The site on this PRC-barrel domain-containing protein from Heliobacteriaceae posed a mixed chemical problem: a binder had to cover exposed hydrophobic side chains while accommodating the charged groups beside them. All structures and effects reported here were computed by a predictive model, not measured.

Target sequence: MLKGRDVIHLPVVHPATGKTIGRVTDLMVDTKEGRVTGLLLAAEGESANRRIDWTQAVYDRDVIRTEAEPAPHEQQASDDPAQEPAASGEPSPAAPILLCLSRCEGHPVRTQAGRPLGQVGDILFEPAQGQLTAVEVSDGLMQDLLTGRLQLPWPDVTEWRTDTVIVADHWQDAWQRERE

Starting minibinder, 75 residues: EEYQESLIVKDENGENVRVYSKVPYSELENMKPVDVWLRLPNGDLVLVEFFRHKKTGDLYLIGAPRKKRKAGQQQ

Here is the predicted structure of the unmutated complex.
Amino acid sequence: MLKGRDVIHLPVVHPATGKTIGRVTDLMVDTKEGRVTGLLLAAEGESANRRIDWTQAVYDRDVIRTEAEPAPHEQQASDDPAQEPAASGEPSPAAPILLCLSRCEGHPVRTQAGRPLGQVGDILFEPAQGQLTAVEVSDGLMQDLLTGRLQLPWPDVTEWRTDTVIVADHWQDAWQRERE
Amino acid sequence: EEYQESLIVKDENGENVRVYSKVPYSELENMKPVDVWLRLPNGDLVLVEFFRHKKTGDLYLIGAPRKKRKAGQQQ
């Protein structure tokens, strides 16, 4: 079980040489299928991101190991261009809804009926294939310190929009015992 | 929509400490971990992992808090 926080900023290294090729700057999430599909990285001093499919990365505690050659990132794929990825040289299956995790942090989480639950704090996923297991929901920094965050199982996410996460209505009272 | 929040909490001496809850991921290399004792409003004294920005000195909680439990324990 990993969180996005466990992976962001890790060095990305070639397994045979140990040479650092960059550090993780973000994760790409398929918000329809509920899966981490890739990671973004940048070499030291570079601002341009490159991409590696998650299936080509191995989490090893303090590093990400990959034999893959990082591909150019589409420069603003976080803007979700919503079509056959223009990234020349990149294989582009039918365009799933992909978001960068950094764009999702802080997005409102609401029930289907509109009850606010807080905001996206992180994702939880299994490392082998990137399958999301939960969305971590924060109701503010003080609540995080007092009682922690809510772990909302992926099956209860009914829709993940580009700026909002909608969840099943049975979560409407998740914070009730801690609410002022 | 960008979520950014700061909060004043008290350390073990009762002094105010400002903590921020969001930082751009690009700034993570500028952070240094630090453990800080906090006295929470419910009376608990907890040791919590924060991150101090190397250039500004500001204190951040990045991700869910990692509480080390028990007043005075360092395990």

The hydrophobic patch comprised the target's helical Leu141, Met142, Leu145 and Leu146, which the binder met mainly with its strands. The binder also reached a more polar region containing target Arg5, Asp6, His9 and Glu105. Each variant was compared with the parent sequence, meaning the best binder design up to that point.

The first variant combined the loop mutations V23I and I62Y. Val23 had no persistent target contact, and the Ile62 backbone hydrogen-bonded to target Arg5. The prediction marked this variant as a much better binder, and it became the parent sequence. In a shifted pose, both new side chains packed against target Arg5, while Tyr62 kept the backbone bond and added a hydrogen bond to target Asp6. Binder Phe50 also gained contact with target Leu145, and binder Pro65 with target Thr147 and Gly148. Tyrosine plausibly suited the charged pair by offering both a flat ring and a hydroxyl, although the mutations were not tested separately.

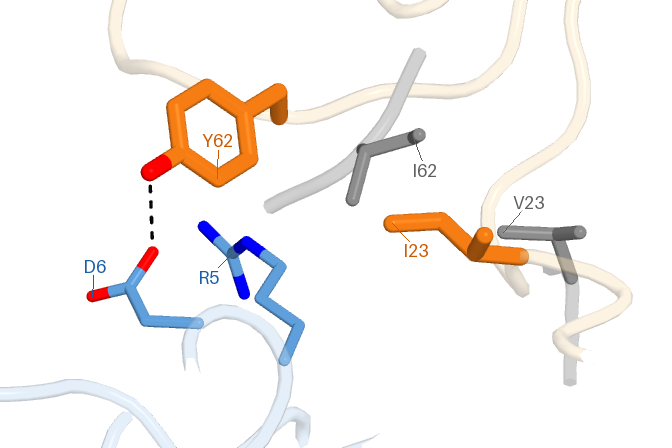
I62Y and V23I near target Arg5 and Asp6, with the old binder overlaid on the new pose, old side chains gray, new ones orange and target residues blue. Dashes in these pictures mark polar contacts in a single prediction; the text follows the consensus of the predictions, so the two can differ.

L38D and L61Q replaced strand leucines that touched target Leu145 and Asp144, respectively. When they were introduced, predicted binding weakened sharply. No reliable pose emerged. An aspartate facing leucine would probably be costly to bury, and glutamine may have removed further nonpolar packing.

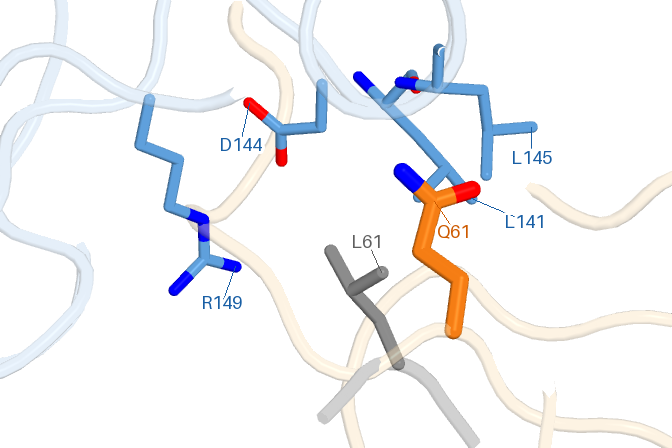
L61Q overlaid on the parent pose, with target Leu141, Asp144, Leu145 and Arg149.

S21P changed a loop serine that grazed target Leu141 and Arg149, and K68R a strand lysine with no lasting contact. Modelled binding was far worse than that of the parent sequence. Yet Pro21 packed against target Leu141, Arg68 hydrogen-bonded to the backbone of target Leu146, and binder Phe51 reached target His9. These added contacts did not explain the decline.

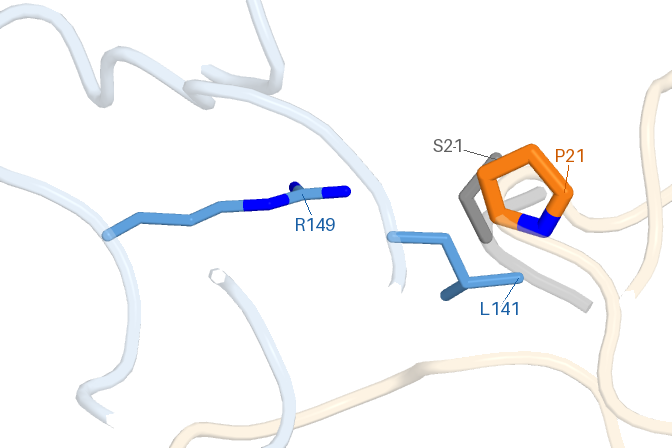
S21P beside target Leu141 and Arg149.

L61K and P65M altered two strand residues, Leu61 against target Asp144 and Pro65 against target Thr147 and Gly148. The result was a large deterioration in predicted binding. The pose moved, and neither new side chain held a contact. Binder Tyr62 lost its hydrogen bond to target Asp6 and came to lie against target Asp144 and Arg149. Lysine thus formed no salt bridge with the nearby aspartate, and the two flexible side chains may have located the binder less precisely.

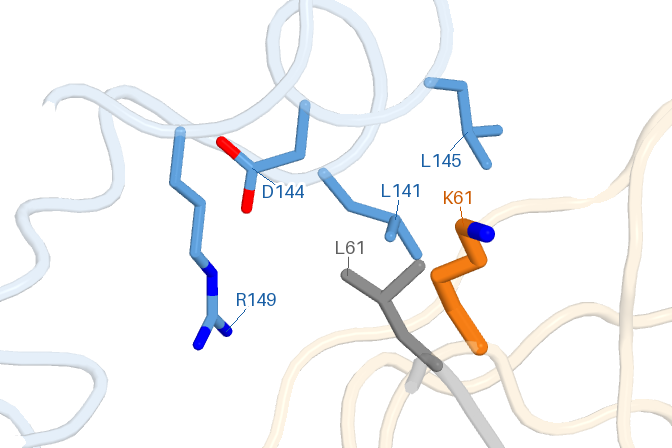
L61K with target Leu141, Asp144, Leu145 and Arg149.

K22P and Y25E fell in a loop where Lys22 rested on target Glu105 and Tyr25 on target Ile8. In the model, this variant looked like a far worse binder than the parent sequence, and its placement was uncertain. Proline may have distorted the loop while removing a positive charge near glutamate, and Glu25 was probably a poor partner for isoleucine.

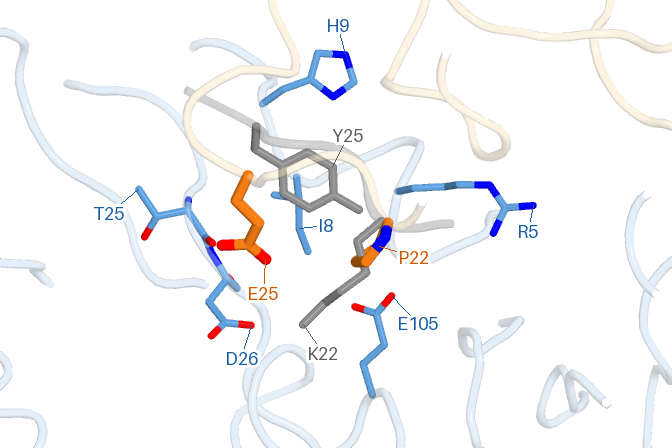
Y25E and K22P overlaid on the parent pose, near target Arg5, Ile8, His9 and Glu105.

P41K and P65V removed a loop proline touching target Met142 and the strand proline touching target Thr147 and Gly148. The variant was predicted to be a much worse binder. It had no dependable pose, so lost backbone rigidity and a new charge beside methionine remained only possible causes.

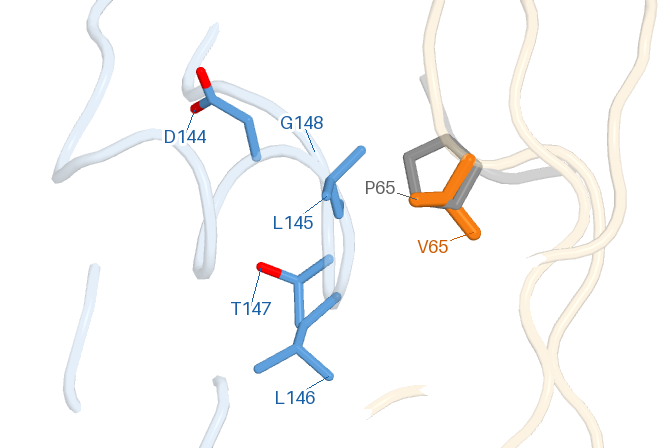
P65V overlaid on the parent pose, with target Asp144 through Gly148.

F51W, in a strand, and G72S, in a loop, changed residues with no regular target contact. With both introduced, computed binding improved, and they were carried forward. Neither Trp51 nor Ser72 engaged the target, so the contacts offered no explanation; an effect on the binder's own conformation was possible.

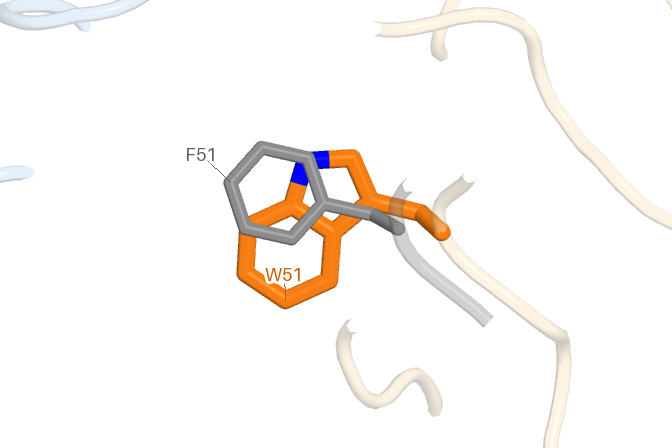
F51W, with no target residue near enough to draw.

L7I and L61F exchanged strand leucines for other hydrophobic residues. Leu7 had touched target Leu141 and Met142, and Leu61 target Leu141 and Asp144. Expected binding fell far below that of the parent sequence. Ile7 kept the same partners, whereas Phe61 met target Leu141, Leu145 and Arg149. Binder Tyr25 gained a hydrogen bond to target Glu105, but binder Pro65 lost target Thr147 and Gly148. The larger ring may have pushed that part of the interface apart.

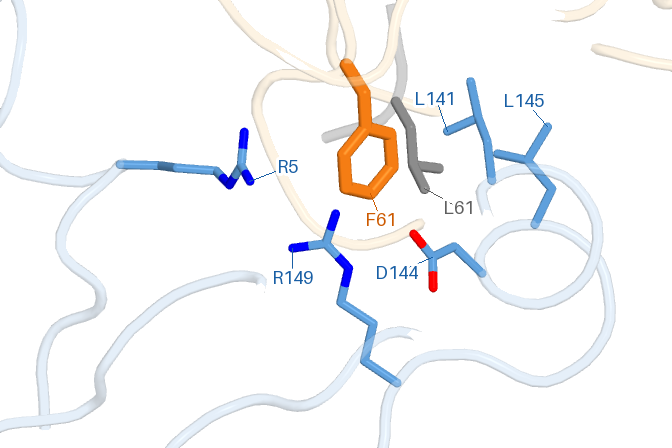
L61F among target Arg5, Leu141, Asp144, Leu145 and Arg149.

V9I enlarged a strand valine without a stable contact, and E29K reversed a loop charge that lightly touched target His9. On balance, predicted binding deteriorated. Ile9 only brushed target Met142 and Leu145, Lys29 held no contact, and binder Leu40 lost its packing against target Leu145. The extra carbon may have traded an established contact for marginal ones.

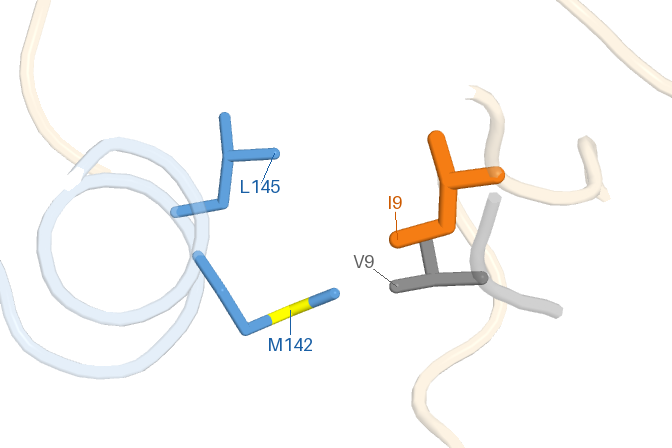
V9I near target Met142 and Leu145.

E5T and V19I came next. Glu5, in a loop, lay against target Gly140 and Leu141 and hydrogen-bonded to the latter's backbone, while strand residue Val19 touched the same leucine. The modelled variant looked like a much weaker binder. Thr5 disengaged and Ile19 kept its partner. Binder Leu28 gained target Ile8, but binder Phe50 and Pro65 lost target Leu145 and Thr147, respectively. Threonine was probably too short to reproduce the glutamate's interactions.

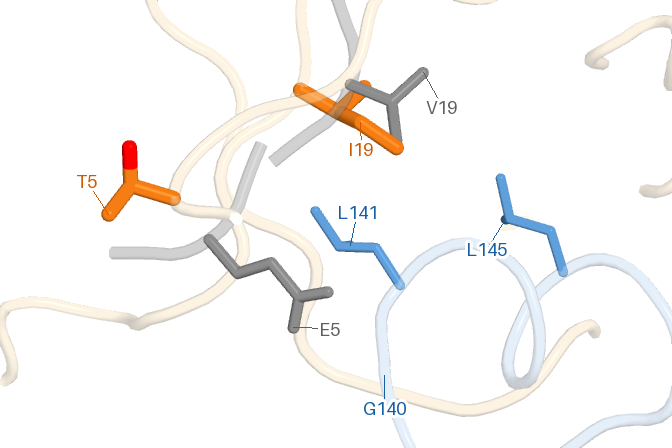
E5T and V19I with target Gly140, Leu141 and Leu145.

L40I and F50Y modified two strand residues that shared target Leu145, with Leu40 also covering target Leu146. The computation indicated a far poorer binder and gave no trustworthy pose. Either branching close to the backbone or a hydroxyl facing the hydrophobic patch could have spoiled the fit.

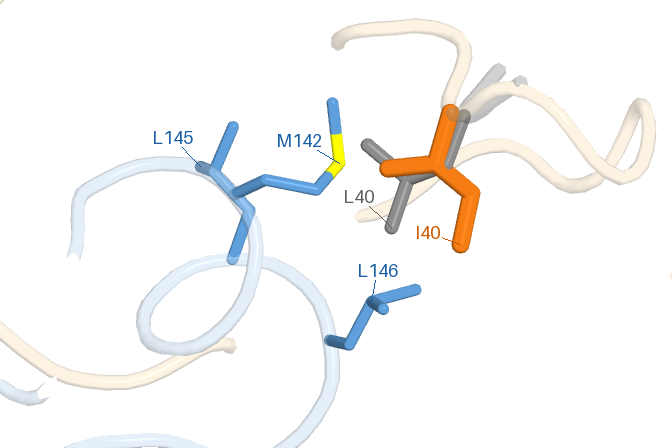
L40I with target Met142, Leu145 and Leu146.

E2D shortened a loop residue that skimmed target Glu105, and P65A replaced the proline then seated on target Leu145, Thr147 and Gly148. Once these were introduced, predicted binding weakened greatly. Asp2 held no contact and Ala65 only grazed target Leu145, although binder Leu28 gained target Ile8. Together with the methionine and valine variants, this suggested that the proline ring mattered at position 65, though each had carried a second mutation.

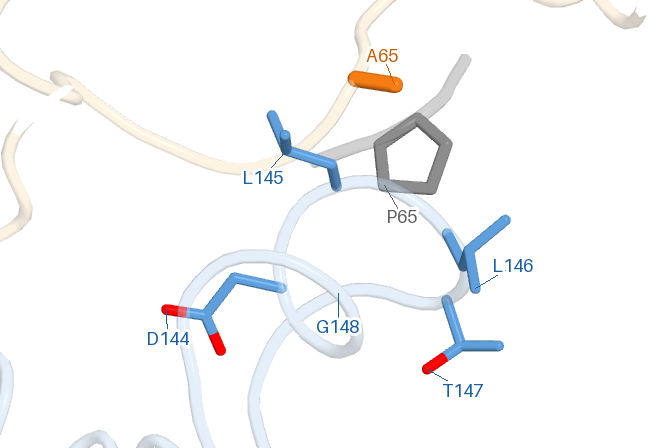
P65A beside target Asp144 through Gly148.

L7G removed the strand side chain covering target Leu141 and Met142, and V48F enlarged one touching target Leu145. Computed binding was on par with that of the parent sequence, which was retained. The pose shifted, leaving Gly7 in faint contact with target Leu141 and Phe48 against target Leu145. Binder Glu5 lost its contacts, while binder Tyr3 packed against target Gln119 and Ser138 and hydrogen-bonded to the serine. These gains, or the larger Phe48, may have offset the losses.

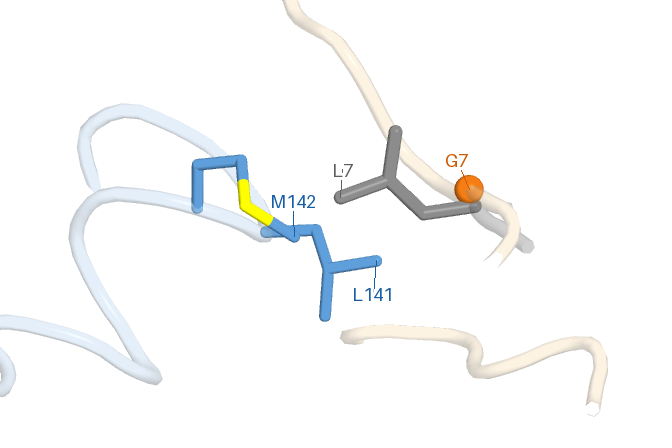
L7G near target Leu141 and Met142.

P33L replaced a strand proline with no sustained contact, and L40M the leucine over target Leu145 and Leu146. The net effect was improved predicted binding, and both mutations entered the parent sequence. Leu33 stayed off the target, whereas Met40 retained both leucine contacts and added target Met142. The long, unbranched methionine probably followed the helix surface in a way that isoleucine could not, although an indirect contribution from Leu33 was not excluded.

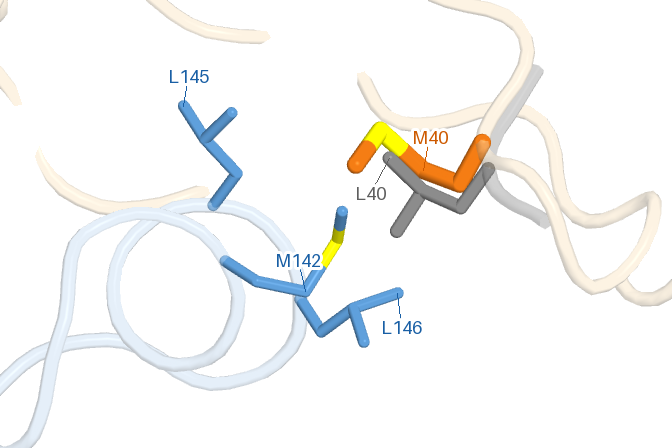
L40M with target Met142, Leu145 and Leu146.

Y25F and Y62D changed two loop tyrosines. Tyr25 had packed against target Arg5 and Ile8, and Tyr62 had engaged target Arg5 and Asp6. This variant appeared in the model to be a far worse binder. In an altered pose, Phe25 moved to target His9 and Thr25, and Asp62 only brushed target Arg5 and His9. Binder Val19 and Ile23 lost packing, and although binder Lys22 formed a salt bridge with target Glu105, binder Glu29 approached the like-charged target Glu44. Aspartate apparently could not replace the tyrosine's ring and hydroxyl, and may have been repelled by target Asp6.

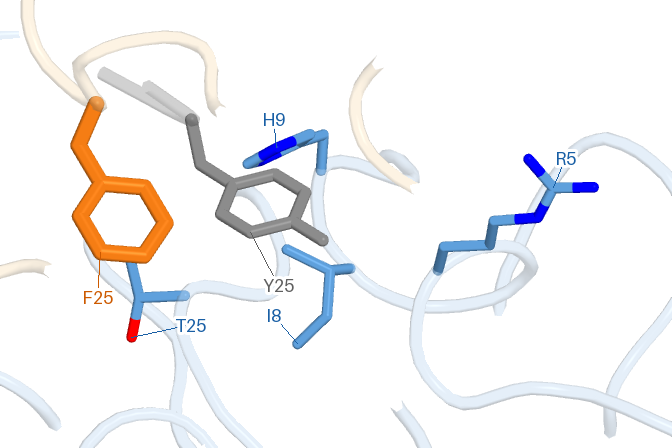
Y25F with target Arg5, Ile8, His9 and Thr25.

E5P and L7F altered the glutamate bonded to the backbone of target Leu141 and the leucine covering target Leu141 and Met142. The variant was computed to be a much worse binder, with no well-defined pose. Proline offered no hydrogen-bonding side chain, and phenylalanine may have crowded the helix in a way that glycine had not.

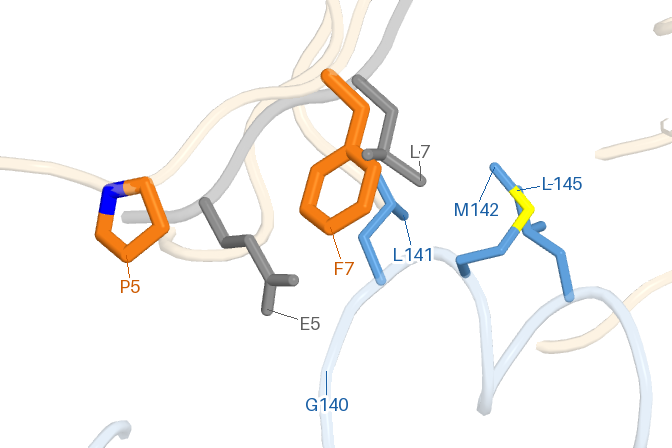
L7F and E5P with target Gly140, Leu141, Met142 and Leu145.

Y3K and P41M replaced two loop residues, Tyr3 against target Glu105 and Gly106 and Pro41 against target Met142. With these introduced, expected binding dropped steeply, and the binder could not be placed reliably. Since variants with lysine and methionine at position 41 both fared poorly, proline's shape may have mattered more than hydrophobicity alone, though losing the Tyr3 ring could also have contributed.

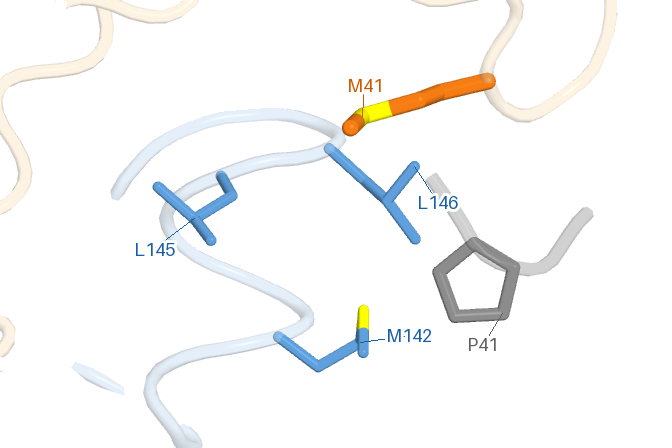
P41M overlaid on the parent pose, with target Met142, Leu145 and Leu146.

The best design carried V23I, P33L, L40M, F51W, I62Y and G72S. It had a confidently modelled interface and was predicted to bind far better than the starting design.

Final sequence: EEYQESLIVKDENGENVRVYSKIPYSELENMKLVDVWLRMPNGDLVLVEFWRHKKTGDLYLYGAPRKKRKASQQQ

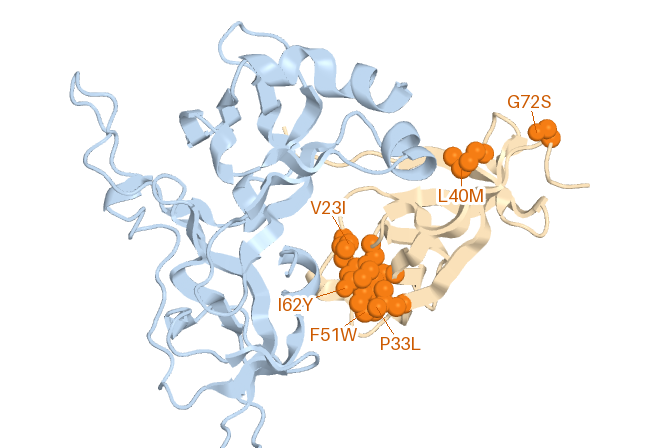
The final complex, with the target pale blue, the binder pale orange and side chains that differ from the start as orange spheres.

Overall, the predictions favored a closely fitted nonpolar surface over target Leu141, Met142, Leu145 and Leu146, supplied by binder Leu7, Val19, Leu38, Pro41, Phe50 and a flexible Met40. At its margins, they favored binder Leu61 against target Asp144, binder Pro65 against target Thr147 and Gly148, and a long polar side chain, binder Glu5, reaching the target backbone. The polar region was met largely by packing: binder Ile23, Tyr25 and Tyr62 gathered around target Arg5, with Tyr62 also hydrogen-bonding to target Asp6, while binder Tyr3 and Lys22 rested on target Glu105.

The predictions disfavored variants that placed charges against the hydrophobic patch, replaced binder Pro41, Leu61 or Pro65, or exchanged binder Tyr25 or Tyr62 for acidic residues. Conservative mutations were not reliably tolerated, and added contacts did not guarantee a gain. Because all mutations came in pairs, these preferences remained inferences at the level of single positions.